Client: The target is the C-terminal domain-containing protein of sporulation initiation factor Spo0A, from Eubacteriales. The binder is an antibody Fv, and residues are numbered straight along each chain.
Target: MRKIKFEEMMRAIGQREGISASEVEREIQLAIDLGFNNRDEKVKAEWAKIPFKGERPTPQEVIEYMCKKLR
Starting binder: VH: EVQLVESGAEVKKPGASVKVSCKASGYTFTSYSIHWVRQAPGQRLEWMGWINAKKGNKKYSQKFQDRVTITRDTSASTAYMELSSLRSEDTAIYYCARLTERRAPSSGNYYIYFLDYWGQGTLVTVSS VL: QSALTQPASVSGSPGQSITISCTGTSSDSIFLLQFSWFQQHPGKAPKLMLYDASNRPSGVSSRFSGSKSGNTASLTISGLQAEDEADYYCSSRGLFRSYVFGGGTKLTVL

A model of the two together, with the target as the first chain:
């Protein structure tokens, strides 16, 4: 997913939900972090499938993975 | 010091509308969102929606989206919730609550939200 | 559609500790971001006891503590007192400040 398309998505969600695009991104990151750090083995196995570059998956990385999986 | 004072009890017939007010004091009204939560007799608390007091943008629960309107008047430091097409199932106590936001102290750059101050509640009775 | 499941009732004697559980499903994870607990005495508004699972607001007794593991939040009341007899509701914040509440737990002391 290109960075420009991701930023447009964050802005569109923000307009719909009445918050800024940066707040949308922080909200999605919180949800990702809670799933990523879950100790349940089934949850851990699902998160292990998601490629990411740093210490934790970013919203862009997770959305990109989900878009590829739906194809 | 923070207070949310709601309007008085109401008795309505089915098909009518009700508008409940929530007057805030002891804090800067435009710095917080106001949530509306109802509780039917003997039942759980049920979230209805919120309004950002500064910007006026709002979010409704899917259940109430077609019947609820949440507004505010910043000059009066007051939020309003209007529920239309009332049914007997809408008999409940309607609460307003203030949402407080804090930046999390942990490694995540995210916010913690909590409903810290509540109005006393407004009983709305819908009977034929 | 999201639900938080609590036991309908719990009981304890003065001085004991009790724990109330609150469990959501993993399929509702976007609604289970931050747990809170509320105490409600009859005829009164809910009072915030814990937020973000374990944080106490100013003025709440240290006898109230909380924890979270996975999709389950727990409220523990130590040194149980008669005044603790009330209904206890968990809630969780979902994405974009939506909320869901549990069905409530009636705590009976003795």
């Amino acid at each position: 997913m290109r960075k420009i398309k991701f930023e447009e998505m964050m802005r569109a969600i923000g307009q719909r939900e009445g918050i800024s695009a940066s707040e949308v991104e922080r909200e999605i990151q919180l949800a990702i972090d809670l799933g990523f750090n879950n100790r349940d083995e089934k949850v851990k196995a699902e998160w292990a499938k998601i490629p990411f570059k740093g210490e934790r998956p970013t919203p862009q990385e997770v959305i990109e993975y989900m878009c590829k999986k739906l194809r | 010091e923070v207070q949310l004072v709601e309007s008085g009890a109401e008795v309505k017939k089915p098909g009518a509308s009700v508008k409940v007010s929530c007057k805030a004091s002891g804090y800067t009204f435009t710095s917080y969102s106001i949530h509306w939560v109802r509780q039917a007799p003997g039942q759980r608390l049920e979230w209805m929606g919120w309004i950002n007091a500064k910007k006026g943008n709002k979010k409704y629960s899917q259940k109430f989206q077609d019947r609820v309107t949440i507004t505010r008047d910043t000059s009066a430091s007051t939020a309003y919730m209007e529920l239309s097409s009332l049914r007997s199932e809408d008999t409940a106590i309607y609460y307003c609550a203030r949402l407080t936001e804090r930046r999390a102290p942990s490694s995540g750059n995210y916010y913690i939200y909590f409903l810290d101050y509540w109005g006393q509640g407004t009983l709305v009775t819908v009977s034929s | 559609q999201s639900a938080l499941t609590q036991p309908a009732s719990v009981s304890g004697s003065p001085g004991q500790s009790i724990t109330i559980s609150c469990t959501g499903t993993s399929s509702d994870s976007i609604f289970l971001l931050q747990f809170s607990w509320f105490q409600q005495h009859p005829g009164k508004a809910p009072k915030l006891m814990l937020y973000d699972a374990s944080n106490r607001p100013s003025g709440v007794s240290s006898r109230f503590s909380g924890s979270k593991s996975g999709n389950t939040a727990s409220l523990t009341i130590s040194g149980l007192q008669a005044e603790d007899e009330a209904d206890y509701y968990c809630s969780s914040r979902g994405l974009f400040r939506s909320y869901v509440f549990g069905g409530g737990t009636k705590l009976t002391v003795l």
Which part of the target does it face?

Consultant: Mostly helical surface: target I13 and E17, then E23 through L34, with G18 and I19 in the loop between. The patch mixes acids (E17, E23, E27) with greasy residues (I13, I19, V24, L30, A31, L34). In the starting model, L:F96 lies across I13, E17, I19, V24 and E27, and its backbone H-bonds to E27. L:R93 pairs with E27, L:R97 with E23 and H:K59 with E17. H:N57 H-bonds to the backbone of G18, while H:Y110 and L:L33 cover L30. H:E101 sits near E23, a like charge. These structures and all the outcomes below are computed, not measured, and may be mistaken. The starting design is the first reference.

Client: How is the predicted thermodynamic favourability of binding affected by H:Y113T/L:R93H?

Consultant: It is predicted to go down, by a wide margin, so the reference stays. H:Y113, in CDR-H3, only grazes target E23 and E27; L:R93, in CDR-L3, forms a salt bridge with E27. The model gives no reliable placement for either new side chain. One likely cost is charge: histidine is mostly neutral at physiological pH, so it pairs less dependably with an acid.

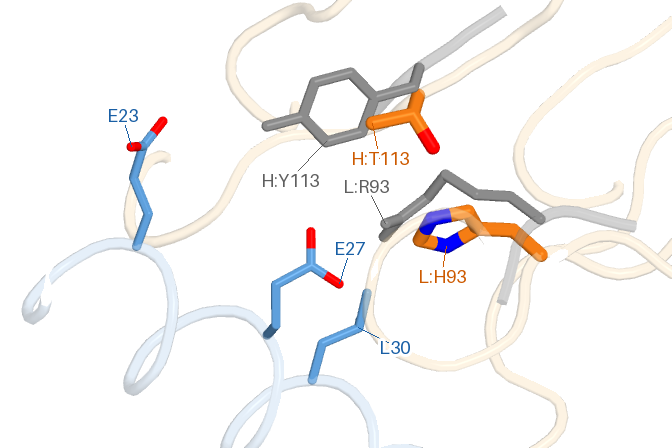
H:Y113T and L:R93H near target E23, E27 and L30, with the old side chains gray, the new ones orange and the target blue. Each close-up shows one of several predicted models, with close polar atoms joined by dashes; the description keeps to bonds found in a majority of the models.

Client: What would you expect if L:L33M/L:R97L were applied to the binder and then tested against the target?

Consultant: Expect weaker binding, likely; the reference is kept. L:L33, in CDR-L1, rests on target L30, A31 and L34, and L:R97, in CDR-L3, pairs with E23. Neither replacement is confidently positioned. Leucine at 97 has no charge to offer E23, a plausible loss, but the methionine arrives with it and the two effects can't be separated.

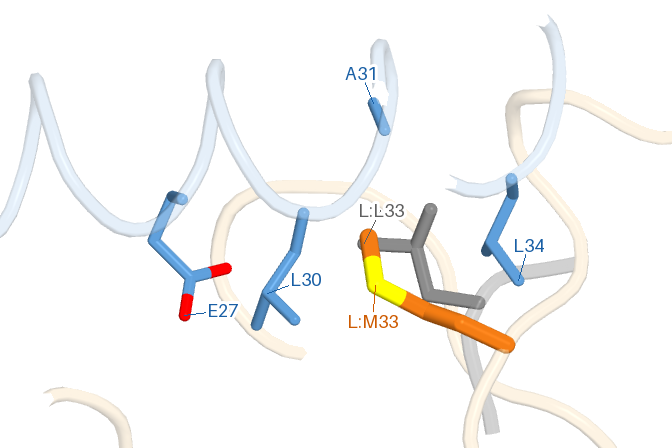
L:L33M beside target L30, A31 and L34.

Client: In a hypothetical where the reference acquires L:I30L/L:L33P, which direction would predicted binding move?

Consultant: Downward, most likely, and the candidate is dropped. Both positions are in CDR-L1. L:I30 has no lasting contact with the target, whereas L:L33 covers L30, A31 and L34. The new contacts can't be read with confidence. Proline is rigid and may reshape the loop, which would make it the likelier culprit, though that is inference.

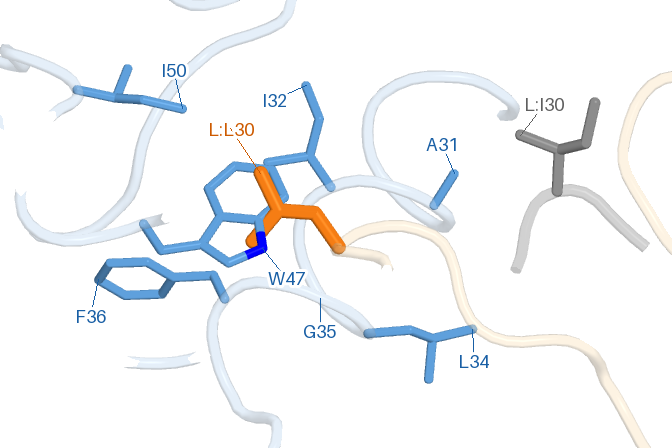
L:I30L laid onto the earlier design's pose, with target A31, L34 and W47 among the residues drawn.

Client: Is the L:L32K/L:L95F variant worth synthesizing if my goal is tighter predicted binding?

Consultant: No, it probably binds much worse, and the reference is unchanged. L:L32, in CDR-L1, lightly touches target L34; L:L95, in CDR-L3, lies against E27. The model leaves both new side chains uncertain. Lysine puts a charge beside greasy L34, and phenylalanine needs more room than leucine; either could hurt.

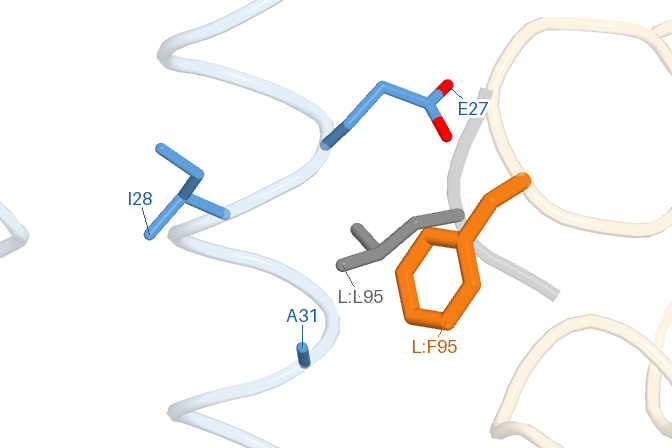
L:L95F near target E27, I28 and A31.

Client: Does L:R97F/L:S98R weaken predicted binding?

Consultant: No, it is predicted to strengthen it, by a large step, and this candidate becomes the reference. Both mutations are in CDR-L3. L:R97 gives up its salt bridge with target E23, and L:F97 packs against I19 and E27 instead. L:S98 has no steady contact, but L:R98 pairs with E17. Elsewhere, H:W50 now covers G18 and I19, and H:K59 H-bonds to the backbone of R16. Apparently an aromatic contact plus a relocated positive charge outweighs the lost pairing, though neither mutation is tested alone.

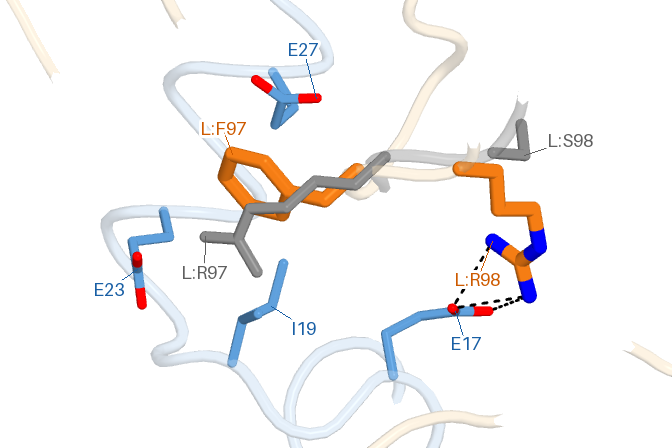
L:R97F and L:S98R among target E17, I19, E23 and E27.

Client: Does H:K59R/H:Y110K/H:Y113H/L:R93Q reduce how well the binder is predicted to hold onto the target?

Consultant: Yes, the predicted hold is greatly reduced, and the reference stands. H:K59, in CDR-H2, pairs with target E17 and H-bonds to the backbone of R16. In CDR-H3, H:Y110 covers L30 and H:Y113 brushes R26 and E27. L:R93 pairs with E27. None of the four replacements settles into a trustworthy position. Glutamine is neutral and can't replace the arginine's salt bridge, which may be part of the cost; the mutations can't be ranked.

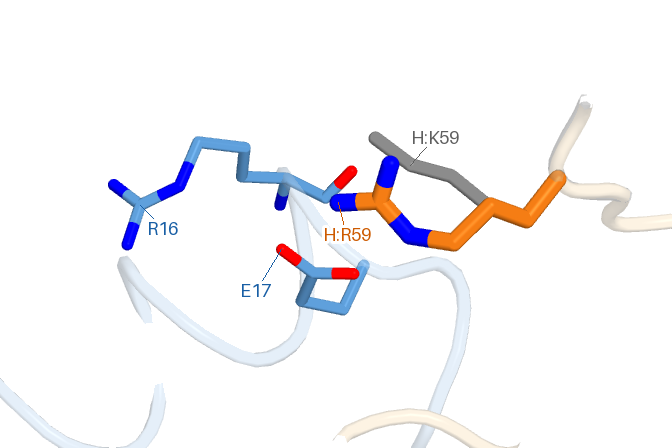
H:K59R laid onto the earlier design's pose, near target R16 and E17.

Client: How is the predicted thermodynamic favourability of binding affected by H:N57M/H:Y113F/L:L95F/L:R98L?

Consultant: It is predicted to go down sharply, so nothing carries forward. H:N57, in CDR-H2, sits against target G18, H:Y113 skims R26 and E27, L:L95 lies on E27, and L:R98 pairs with E17. The contacts of the new side chains are unresolved. Leucine at 98 can't form a salt bridge with E17, a probable loss, but three other mutations share the result.

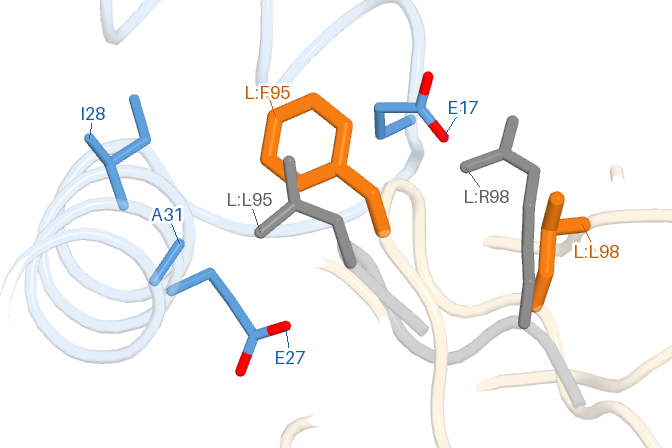
L:L95F and L:R98L laid onto the earlier design's pose, near target E17, E27, I28 and A31.

Client: What would you expect if H:L99A/H:G108P/L:G94L/L:F97Y were applied to the binder and then tested against the target?

Consultant: Expect stronger binding, probably; this candidate is the new reference. H:L99 and H:G108, in CDR-H3, have no steady target contact before or after, and position 94 in CDR-L3 merely grazes E27 either way. L:Y97 keeps the packing on I19 and E27 and adds an H-bond to R26. Nearby, H:E101 now pairs with R26, and H:Y111 H-bonds to E27 and covers L30. H:W50 loses G18 and L:L33 loses L30. The tyrosine's added polar contact plausibly helps, but the CDR-H3 mutations may matter too.

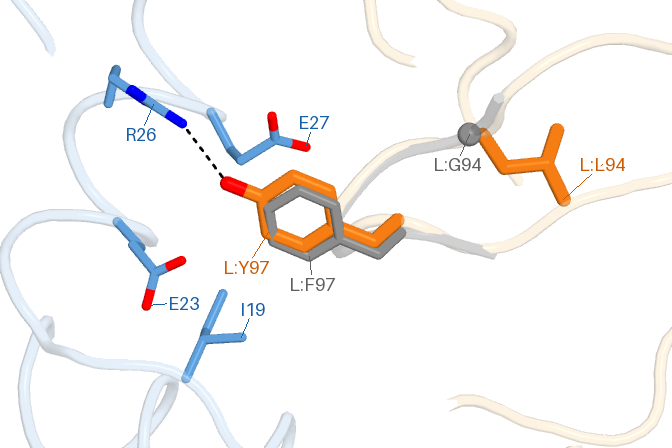
L:F97Y and L:G94L near target I19, E23, R26 and E27.

Client: In a hypothetical where the reference acquires H:E101L/H:Y111G/L:R93Y/L:R98K, which direction would predicted binding move?

Consultant: Downward, most likely, and far; the reference remains. H:L101 loses the salt bridge with target R26, and H:G111 loses the H-bonds to R26 and E27 and most of the cover on L30. L:Y93 swaps a salt bridge with E27 for an H-bond and packing on L30, while L:K98 still pairs with E17. H:Y113 gains contact with E27 and L30, evidently not enough. The CDR-H3 losses look the most costly, since leucine has no charge and glycine no side chain.

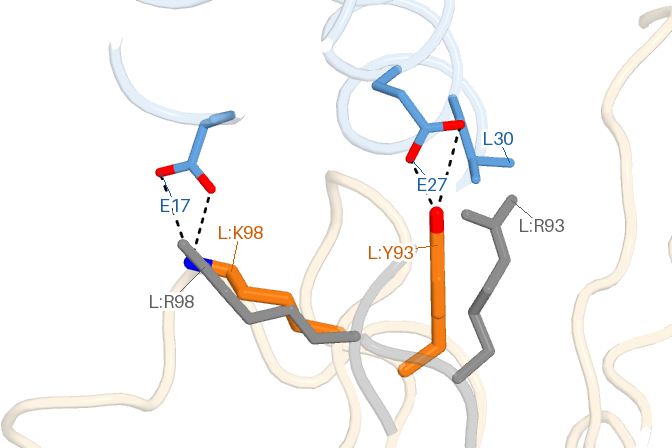
L:R93Y and L:R98K near target E17, E27 and L30.

Client: Is the L:L95A/L:Y97F variant worth synthesizing if my goal is a firmer predicted hold?

Consultant: No, it probably binds far worse, and it is set aside. L:A95 scarcely reaches target E27, where leucine lies against it. L:F97 still packs on I19 and E27 but loses the H-bond to R26, because phenylalanine lacks tyrosine's hydroxyl. H:K59 also shifts its H-bond from the backbone of R16 to that of E17. Less contact and one fewer polar tie fit the drop, with the shares unknown.

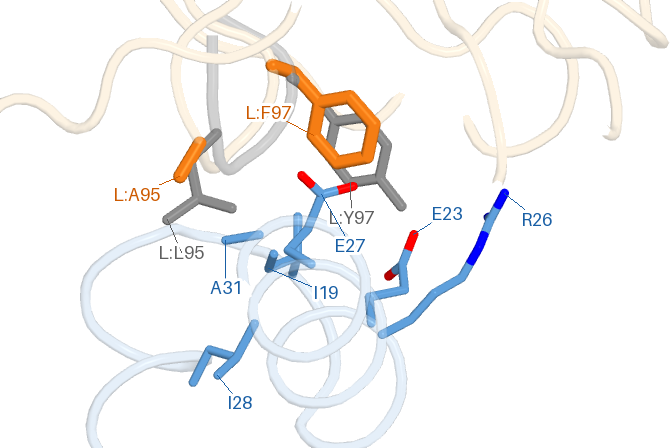
L:Y97F and L:L95A near target I19, R26 and E27.

Client: Does H:E101N/H:N109P weaken predicted binding?

Consultant: Yes, it is predicted to, so the reference holds. Both positions are in CDR-H3. H:N101 loses the salt bridge with target R26, and H:P109 loses the packing on R56, though neighbouring H:P108 picks that contact up. H:Y111 and L:Y97 also lose their H-bonds to E27 and R26 respectively. Asparagine is neutral and can't replace glutamate's pairing, a likely part of the cost.

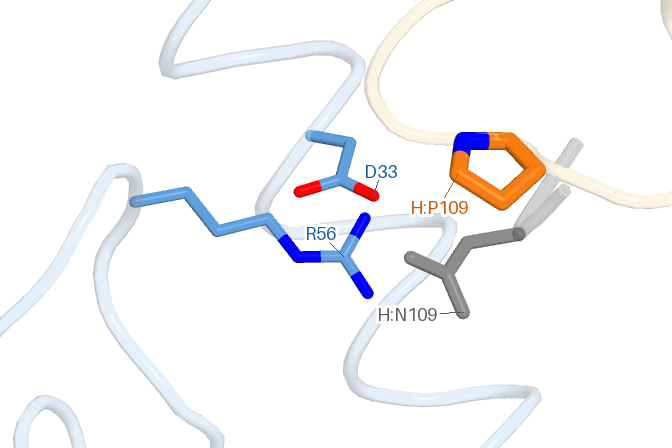
H:N109P near target D33 and R56.

Client: Does L:Y97R/L:R98S reduce how well the binder is predicted to hold onto the target?

Consultant: Yes, the predicted hold is reduced, and the reference is retained. L:R97 pairs with target E23 and E27 but sits close to R26, a like charge, and gives up tyrosine's packing on I19. L:S98 makes no steady contact, so the salt bridge with E17 is gone. The new pairings seem not to repay the lost aromatic contact and the lost charge at 98, which can't be weighed separately.

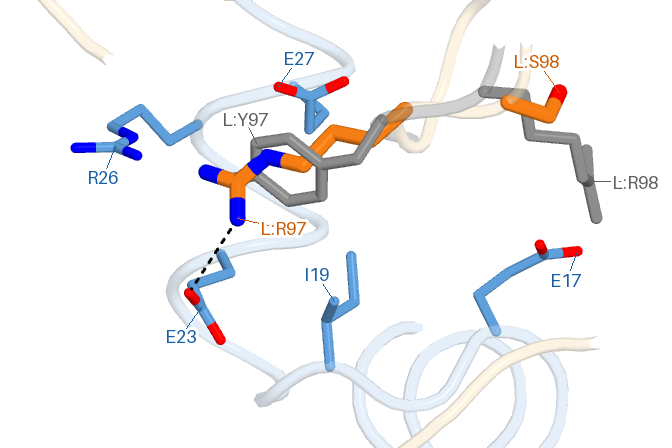
L:Y97R and L:R98S among target E17, I19, E23, R26 and E27.

Client: How is the predicted thermodynamic favourability of binding affected by H:N57G/H:Y110F?

Consultant: It is predicted to go down substantially; the reference doesn't change. H:N57 uses its side chain to H-bond to the backbone of target G18. Glycine has no side chain to do so, which is the clearest loss. H:F110 still covers L30 and also touches D33. Farther off, H:N109 loses R56 and H:Y111 loses its H-bond to E27. Whether removing the hydroxyl at 110 matters remains open.

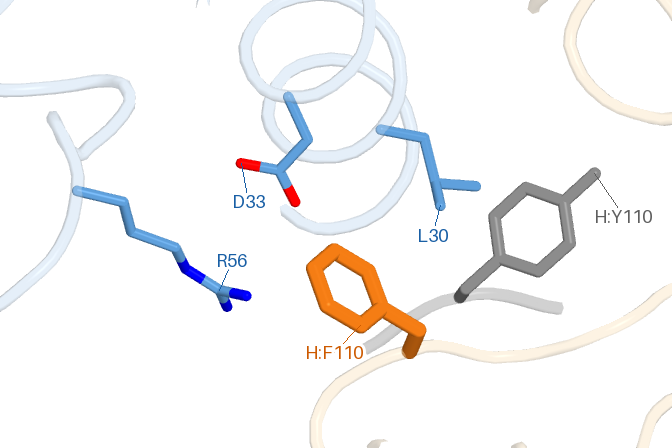
H:Y110F near target L30, D33 and R56.

Client: What would you expect if H:N109K/L:Q34I were applied to the binder and then tested against the target?

Consultant: Expect much weaker binding, likely, with no change of reference. H:N109 packs on target R56; lysine there brings two positive charges close together, a probable penalty. L:Q34, in CDR-L1, just grazes L30, and isoleucine does the same. The model also loses the salt bridge between H:E101 and R26 and the contact of H:W50 with I19.

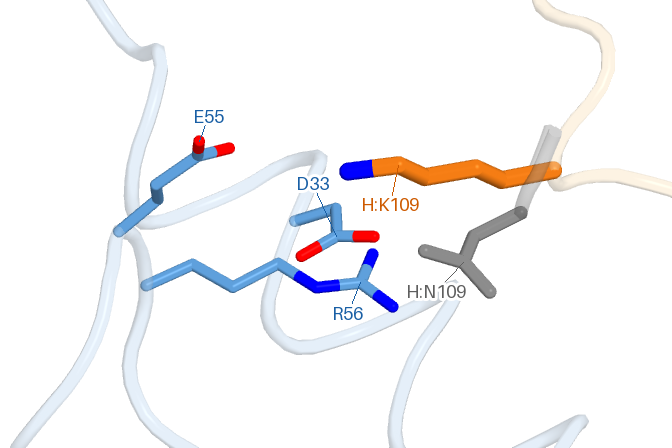
H:N109K near target D33, E55 and R56.

Client: In a hypothetical where the reference acquires H:E101D/L:F96R/L:Y97K/L:R98K, which direction would predicted binding move?

Consultant: Downward, most likely, and by a large amount, so the reference survives. H:E101 pairs with target R26, L:Y97 H-bonds to R26 and packs on I19 and E27, and L:R98 pairs with E17. L:F96 covers I13, E17, I19, V24, E27 and I28. No new contact can be assigned with confidence. Putting a charged arginine where an aromatic ring meets greasy residues is a likely cost, but four mutations share the blame.

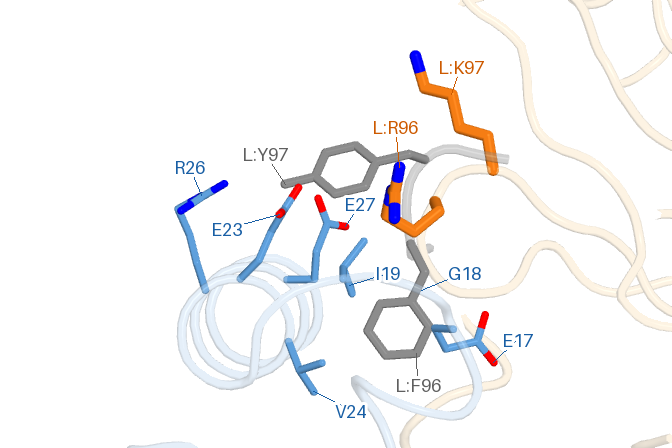
L:F96R and L:Y97K near target I19, V24, R26 and E27.

Client: Which design is predicted to be best overall?

Consultant: The H:L99A/H:G108P/L:G94L/L:F97Y candidate, built on L:R97F/L:S98R. It is predicted to bind far better than the starting design.
Final binder: VH: EVQLVESGAEVKKPGASVKVSCKASGYTFTSYSIHWVRQAPGQRLEWMGWINAKKGNKKYSQKFQDRVTITRDTSASTAYMELSSLRSEDTAIYYCARATERRAPSSPNYYIYFLDYWGQGTLVTVSS VL: QSALTQPASVSGSPGQSITISCTGTSSDSIFLLQFSWFQQHPGKAPKLMLYDASNRPSGVSSRFSGSKSGNTASLTISGLQAEDEADYYCSSRLLFYRYVFGGGTKLTVL

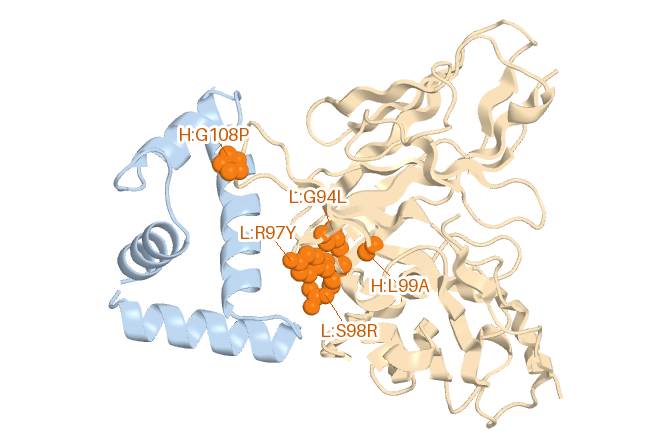
The whole final complex, target pale blue and binder pale orange, with the side chains that differ from the start as orange spheres.

Client: What does this target want from a binder?

Consultant: The predictions favor CDR-L3 as the core. Position 96 seems to want an aromatic ring over the greasy patch around I13, I19 and V24. Position 97 also suits an aromatic, with tyrosine preferred for its added H-bond to R26; leucine, arginine and lysine all appear in candidates predicted to be weaker. Positive charge belongs at 93, facing E27, and at 98, facing E17. Leucine fits 95, where alanine and phenylalanine both coincide with large predicted losses.

On the heavy chain, the predictions favor keeping the asparagine at 57 for the backbone of G18, the lysine at 59 near R16 and E17, and a glutamate at 101 for R26. Tyrosines at 110 and 111 cover L30, and the asparagine at 109 meets R56. Avoid positive charge beside R56, neutral residues where a salt bridge forms, and charge in the greasy patch. Most mutations were modelled in groups, so these are leanings for single positions, not proofs.